A phenylalanine is the only aromatic residue in this binding site, where it lies among alanines and branched hydrophobic side chains on a set of strands bordered by loops. The target is a T9SS type A sorting domain-containing protein from an unclassified Barnesiella, and the sequence may be just one domain of it.

Target sequence: MTTPIAELEVYGKDGTAIDEITVSRVLVAPNPVNQGQKMAVAADQAESIEIYSMQGALVKAERAEETITFVSTDDLTPGIYFMVVKGADYTETVKVIVK

The binder is a helical minibinder of 92 residues that meets the target through helix 1, the loop after it, and helix 3.

Starting design: SEEEEEIFSYGREYVIYYVISVLKELLASRVKNKRKLEMLLEILKIAINLLKAIIERLSEEGEEEEEEEELEALLALLEQASRRIREILKQQ

Predicted starting complex, target first:
Amino acid sequence: MTTPIAELEVYGKDGTAIDEITVSRVLVAPNPVNQGQKMAVAADQAESIEIYSMQGALVKAERAEETITFVSTDDLTPGIYFMVVKGADYTETVKVIVK
Amino acid sequence: SEEEEEIFSYGREYVIYYVISVLKELLASRVKNKRKLEMLLEILKIAINLLKAIIERLSEEGEEEEEEEELEALLALLEQASRRIREILKQQ
């Protein structure tokens, strides 16, 4: 863990400081999500969104063409899933809980 | 009235575009400074209030269930972004 956000200090006016904060490329909400509700997935220049079960099976795949993609949970049983969001130069995985 | 519905529809599209633009700004720059995060937080407050007003009006005017669900998910997304930024700023 090289640059955790929680360890940053503010020195901008009085000295040398790390003035830069790294944030995730992907936001997913609501999470946990109630089955039957939609999730919003916001991602920078994403191309695909895939959802895998805990056993590694692909259970859902969506194309992402815009900053926001809405993903239905009607066909996902309650449980823990892993959402894999891919863009041209990145892949991020987000744990999603359907309840 | 039909004129009021058309005006509301146009306003809704502009709010959604604004929301998407705010999220693009948050996500596009992986590195932020404190002033940028403070500005984004203020912009998020405005976007959240506008989106809440749209959701309330849709709920009053009838059943657009799928659109309302999508807007509610989007609202949850903005609120999550706001919380994350506040946590980051609290530790600055």
């Amino acid at each position: 863990m090289t640059t955790p956000i929680a360890e940053l200090e503010v020195y901008g006016k009085d000295g040398t400081a790390i003035d830069e904060i790294t944030v995730s490329r992907v936001l997913v909400a609501p999470n946990p999500v109630n089955q039957g509700q939609k999730m919003a997935v916001a991602a920078d220049q994403a191309e695909s969104i895939e959802i895998y079960s805990m056993q590694g099976a692909l259970v859902k795949a969506e194309r992402a063409e815009e900053t926001i993609t809405f993903v239905s949970t009607d066909d996902l049983t309650p449980g823990i899933y892993f959402m894999v969001v891919k863009g041209a130069d990145y892949t991020e995985t987000v744990k999603v809980i359907v309840k | 009235s039909e004129e009021e519905e058309e005006i509301f529809s146009y306003g809704r599209e502009y709010v959604i575009y604004y929301v998407i633009s705010v999220l693009k700004e948050l996500l596009a720059s992986r590195v932020k400074n404190k002033r940028k995060l403070e500005m984004l937080l203020e912009i998020l407050k405005i976007a959240i209030n506008l989106l809440k007003a749209i959701i309330e009006r849709l709920s009053e005017e009838g059943e657009e269930e799928e659109e309302e669900e999508e807007l509610e998910a989007l609202l949850a997304l903005l609120e999550q972004a706001s919380r994350r930024i506040r946590e980051i700023l609290k530790q600055q």

All structures and outcomes here are computed, so each change in binding is a prediction rather than a measurement. Every trial edits the running best, initially the starting design, and is compared with it.

## Trial 1: K32->F

K32->F is predicted to leave binding about the same. In the loop after helix 1, the binder's K32 makes a backbone-to-backbone hydrogen bond with target I21. Phenylalanine loses that bond and only grazes target D19 and I21, suggesting that the bond contributes little. The edit is not kept.

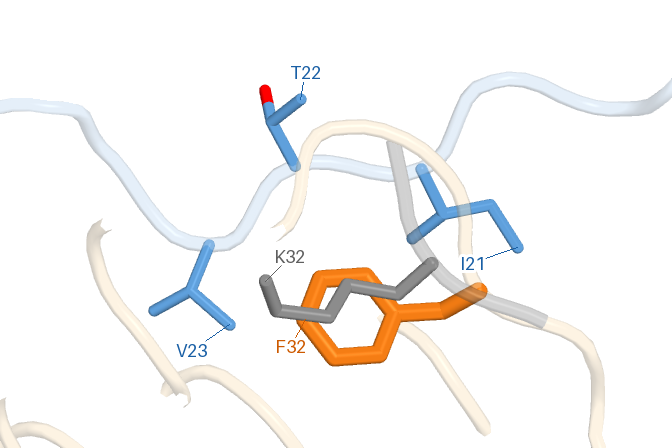
K32->F near target I21, T22 and V23, with the old side chain gray, the new one orange and target residues blue. The close-ups each come from a single predicted structure, whose polar contacts are dashed; the text counts only contacts that most of the models share.

## Trial 2: Q92->A

The predicted effect of Q92->A is neutral. The binder's last residue rests against target I21, and the shorter alanine holds no lasting contact. Elsewhere, binder K24 gains a salt bridge to target E66, but the running best stands.

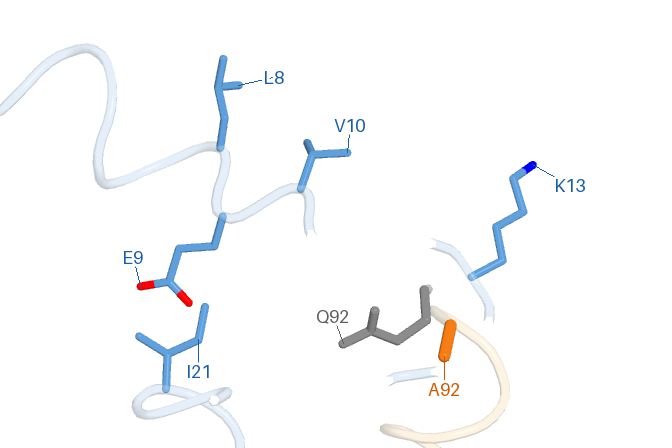
Q92->A with target L8, E9, V10, K13 and I21.

## Trial 3: K24->Q

With K24->Q, predicted binding hardly moves. Both side chains lie against target T67 from helix 1, and the glutamine amide adds a hydrogen bond to it. Such a bond may merely replace one to water, which would explain the lack of benefit. Lysine stays.

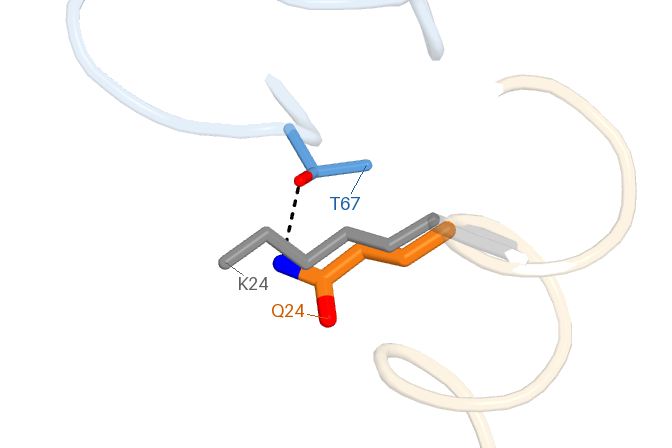
K24->Q beside target T67.

## Trial 4: K34->S + E69->N

K34->S + E69->N makes no appreciable difference to predicted binding. Binder position 34, in helix 2, only brushes target D19 before and after. In helix 3, asparagine turns the marginal contacts of E69 into hydrogen bonds to the backbone of target G36 and K38, with packing against Q37 and K38. These added contacts bring no evident advantage, and the pair is dropped.

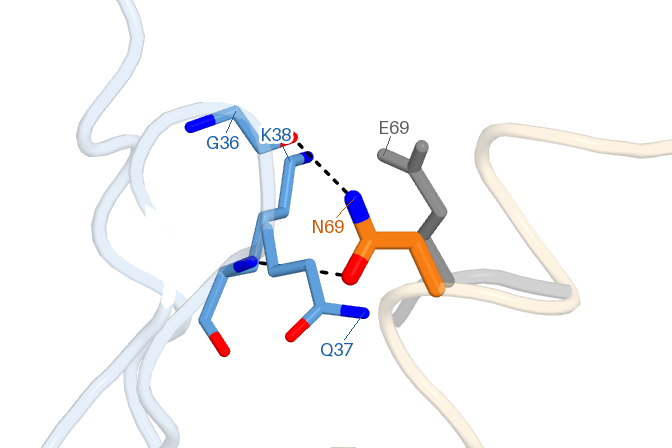
E69->N beside target G36, Q37 and K38.

## Trial 5: I88->G

I88->G is predicted neither to boost nor to diminish binding. Removing this side chain late in helix 3 ends its packing against target I21, while binder I20 picks up target T67. The lost hydrophobic contact appears dispensable, though the running best retains isoleucine.

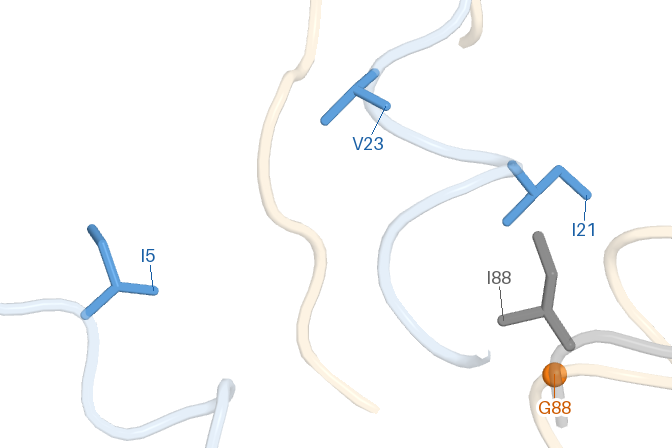
I88->G with target I5, I21 and V23.

## Trial 6: A28->L + I88->E

For A28->L + I88->E, the predicted effect is negligible. Leucine in the binder's loop skims target D44 just as alanine does, and glutamate at 88 gives up the contact with target I21. Binder L27 also loses its contact with the target's own L27, without a net cost. Neither edit goes forward.

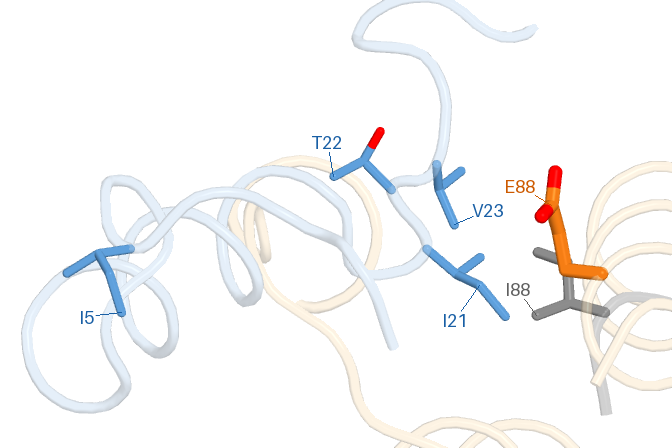
I88->E with target I5, I21, T22 and V23.

## Trial 7: I20->H + R84->L

I20->H + R84->L leaves predicted binding level. In helix 1, histidine settles against target I68, which isoleucine scarcely reaches. In helix 3, position 84 stays at the fringe of target L27 as either residue. Binder E66 gains packing against target K38, while binder Q80 loses its hydrogen bond to the backbone of target V28 and its contact with A29. Gains and losses may cancel, and the pair is set aside.

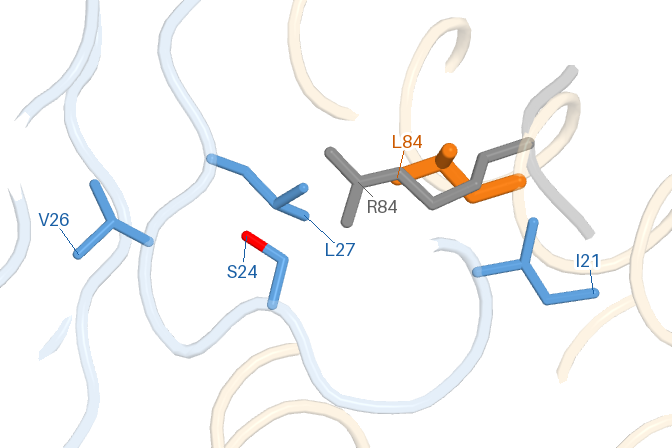
R84->L near target I21, S24, V26 and L27.

## Trial 8: Q92->L

Q92->L has essentially no predicted effect. Leucine might seem a natural partner for target I21, yet it makes less contact there than glutamine. Binder K24 gains a salt bridge to target E66, and binder E66 packs against target K38. The binder's terminus looks tolerant of change, and glutamine remains.

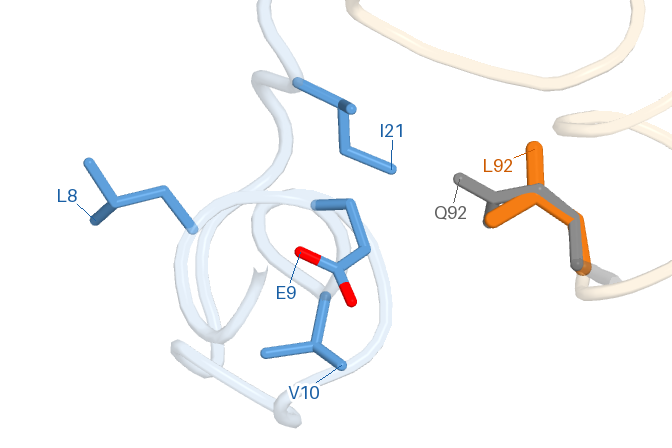
Q92->L with target L8, E9, V10 and I21.

## Trial 9: L58->I

After L58->I, predicted binding is much as before. Neither isomer makes a sustained target contact from this helix 2 position, and the swap preserves size and hydrophobicity. It is not adopted.

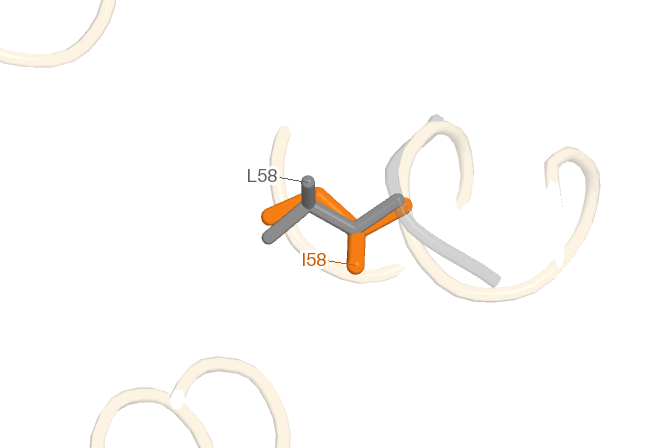
L58->I, with no target residue close enough to draw.

## Trial 10: E70->Q + A81->F

E70->Q + A81->F is predicted to diminish binding greatly. Both edits lie in helix 3. Glutamine keeps the packing against target K38 and F70 but, being uncharged, loses the salt bridge to K38. Phenylalanine presses against target L27, which alanine hardly reaches.

The pose shifts, parting binder L27 from target L27 and binder Q80 from target V28 and A29. The bulky ring may wedge the helix out of place, or the lost charge may matter; this trial cannot separate the two. Both edits are discarded.

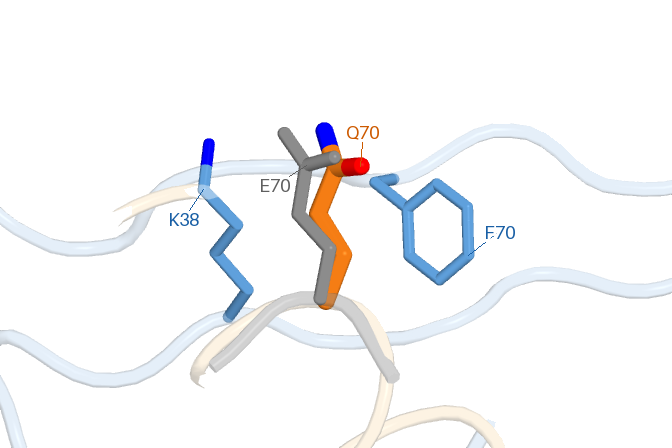
E70->Q beside target K38 and F70.

## Trial 11: L77->R

The predicted effect of L77->R is strongly negative. From helix 3, leucine covers a nonpolar patch formed by target L27, V28, A29, A40 and A42. The arginine variant cannot be placed reliably on the target, so its contacts are unknown. A long, charged side chain probably suits this patch poorly, since nothing there would compensate for burying it. Leucine is retained.

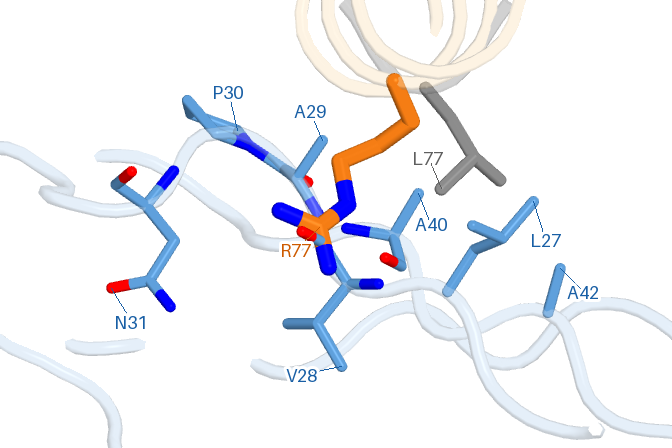
L77->R laid onto the earlier design's pose, among target L27, V28, A29, A40 and A42.

## Trial 12: L27->Q + A28->N

L27->Q + A28->N is predicted to diminish binding. At the end of helix 1, binder L27 nestles against target R25, L27, A42 and A43, whereas glutamine only grazes target S24, R25 and D44. Asparagine loses alanine's faint contact with target D44. Binder L23 also leaves target I68, and binder Q80 loses its hydrogen bond to target V28.

Making a well-packed hydrophobic residue polar is the likelier cause, although neither edit is tested alone. The starting design remains the running best.

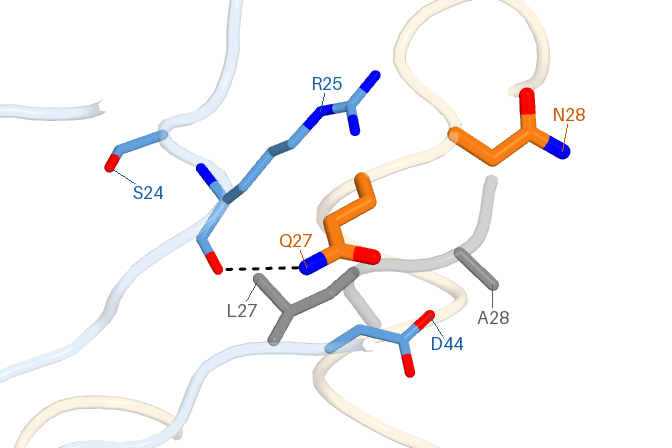
L27->Q + A28->N near target S24, R25 and D44, with the old binder laid onto the new pose.

## Trial 13: E70->N + Q80->L

E70->N + Q80->L is predicted to boost binding, and the variant becomes the running best. Asparagine replaces the salt bridge to target K38 with a hydrogen bond and still lies against target F70. Further along helix 3, leucine gives up the hydrogen bond to the backbone of target V28, keeps A29 and adds packing against target L27. Binder L27 gains target V26, binder A73 gains target K38, and binder R30 no longer holds its positive charge close to target R25.

Leucine plausibly extends the hydrophobic face around binder L77, but the credit belongs to the pair. The salt bridge from binder position 70 appears inessential, which casts more suspicion on A81->F in trial 10.

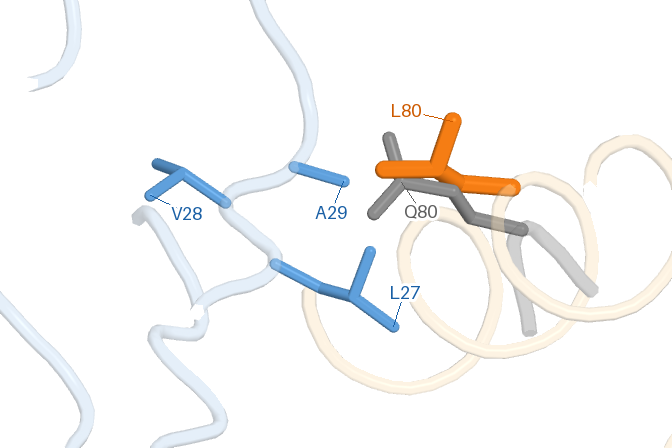
Q80->L beside target L27, V28 and A29.

## Trial 14: E72->R

E72->R is neutral for predicted binding. Although it is on helix 3, this position has no persistent target contact with either charge, which probably explains the indifference. The edit is not carried forward.

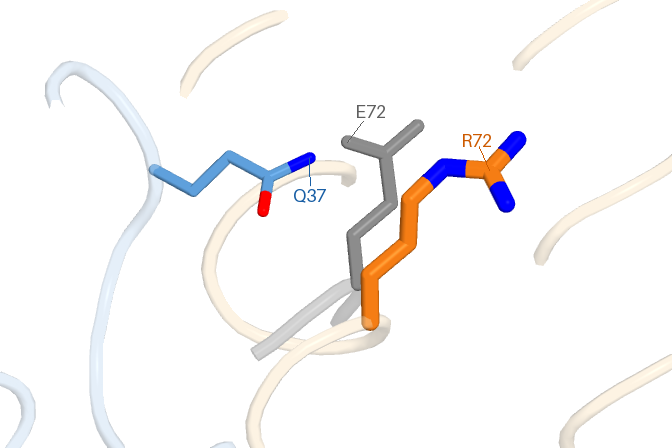
E72->R with target Q37.

## Trial 15: L77->W

L77->W has a large negative predicted effect. Tryptophan contacts the same target residues as leucine (L27, V28, A29, A40 and A42) and even adds a hydrogen bond to the backbone of target L27. However, binder L27 loses target V26 and L27, and binder R30 again sits near the like charge of target R25.

The larger ring may prop the surfaces apart. Arginine is also bigger than leucine, so both results fit a patch that prefers a compact nonpolar side chain. The running best keeps leucine.

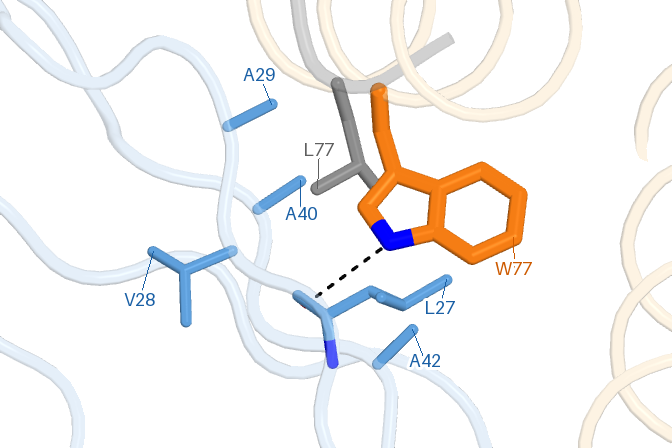
L77->W among target L27, V28, A29, A40 and A42.

## Trial 16: K24->Q + V31->L

With K24->Q + V31->L, predicted binding holds steady. Glutamine again adds a hydrogen bond to target T67. In the binder's loop, leucine rests against target T22, where valine only skirts D19, E20 and I21. Possibly offsetting this, binder R30 packs against the similarly charged target R25, and binder L27 loses target V26. Neither edit is kept.

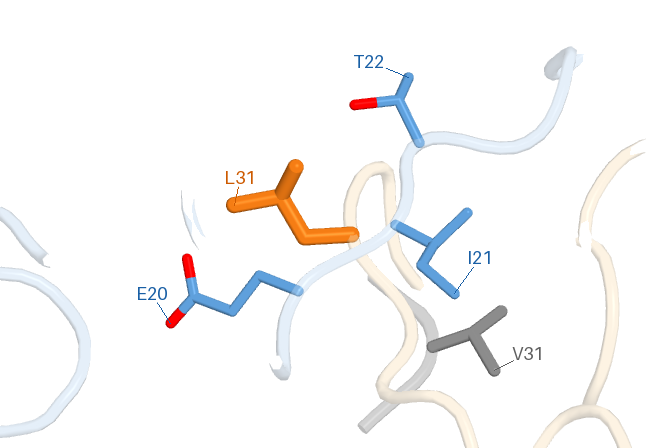
V31->L near target E20, I21 and T22, with the old binder laid onto the new pose.

## Trial 17: S29->P

The predicted effect of S29->P is positive, and the edit joins the running best. Serine, in the loop just after helix 1, has only glancing contact with target I21, T22 and V23. Proline instead packs against target R25, and binder L23 gains target A42.

The ring offers a nonpolar surface that could suit the aliphatic part of arginine, and its restricted backbone may steady the loop. The gain belongs to this single edit, though the mechanism is an inference.

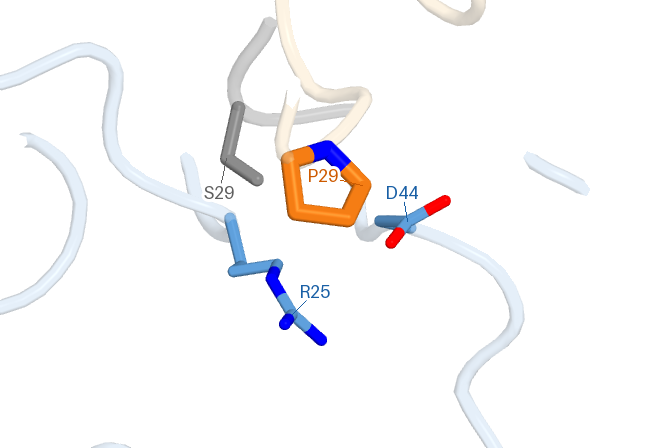
S29->P near target R25 and D44, with the old binder laid onto the new pose.

## Trial 18: L58->I

Made on the updated running best, L58->I again leaves predicted binding about the same. This helix 2 position still has no stable contact with the target as either residue, and leucine stays.

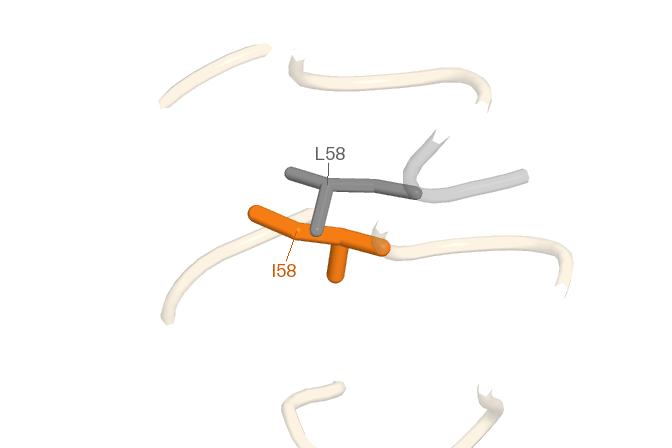
L58->I, with no target residue within drawing range.

## Trial 19: I16->V + V19->A

I16->V + V19->A brings no clear change in predicted binding. Both edits trim helix 1: position 16 stays off the interface, and position 19 loses a slight touch on target I68. Binder I20 now packs against that residue, perhaps filling in. The pair is not adopted.

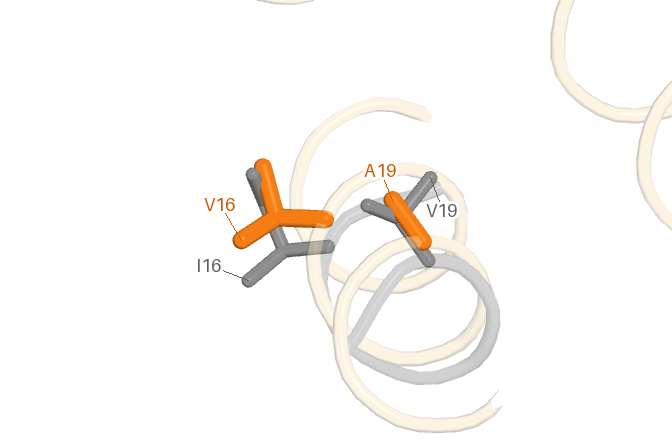
I16->V + V19->A, with the old binder laid onto the new pose and no target residue near enough to show.

## The final design

The overall best comes from trial 17 and carries S29->P + E70->N + Q80->L. Together these edits are predicted to boost binding greatly over the start, and the interface is modelled with confidence.

Final design: SEEEEEIFSYGREYVIYYVISVLKELLAPRVKNKRKLEMLLEILKIAINLLKAIIERLSEEGEEEEEEENLEALLALLELASRRIREILKQQ

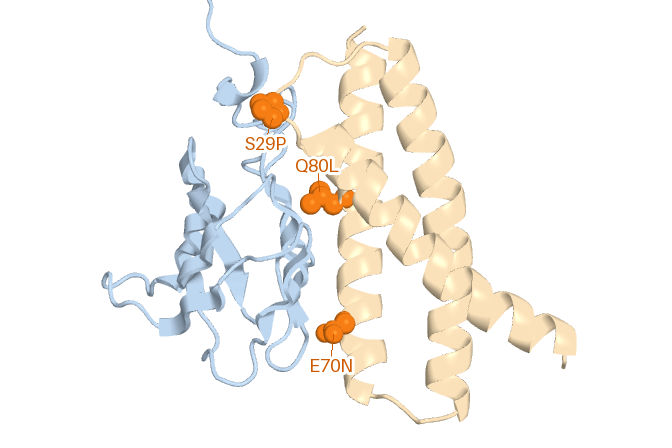
The whole final complex, with the target pale blue, the binder pale orange and the side chains that differ from the start as orange spheres.

## What this target wants

The predictions favor medium-sized hydrophobic side chains laid across the target's strands. Binder L77 is the clearest anchor, on target L27, V28, A29, A40 and A42, with the small binder residues A73 and A76 packed alongside. Helix 1 appears to supply another anchor in binder L27, which spans target R25 to L27 and A42 to D44, supported by binder L23 on target A42 and I68.

Around this core, the predictions favor proline at binder position 29, against target R25. They also favor, as a pair, leucine at binder position 80 against target L27 and asparagine at binder position 70, which hydrogen bonds to target K38 and rests on target F70.

They argue against charge or extra bulk at binder position 77, against the polar pair L27->Q + A28->N, and against E70->Q + A81->F. Extra hydrogen bonds from binder positions 24 and 69 bring no predicted gain, nor do the edits tried near target I21 at binder positions 32, 88 and 92, or those away from the interface.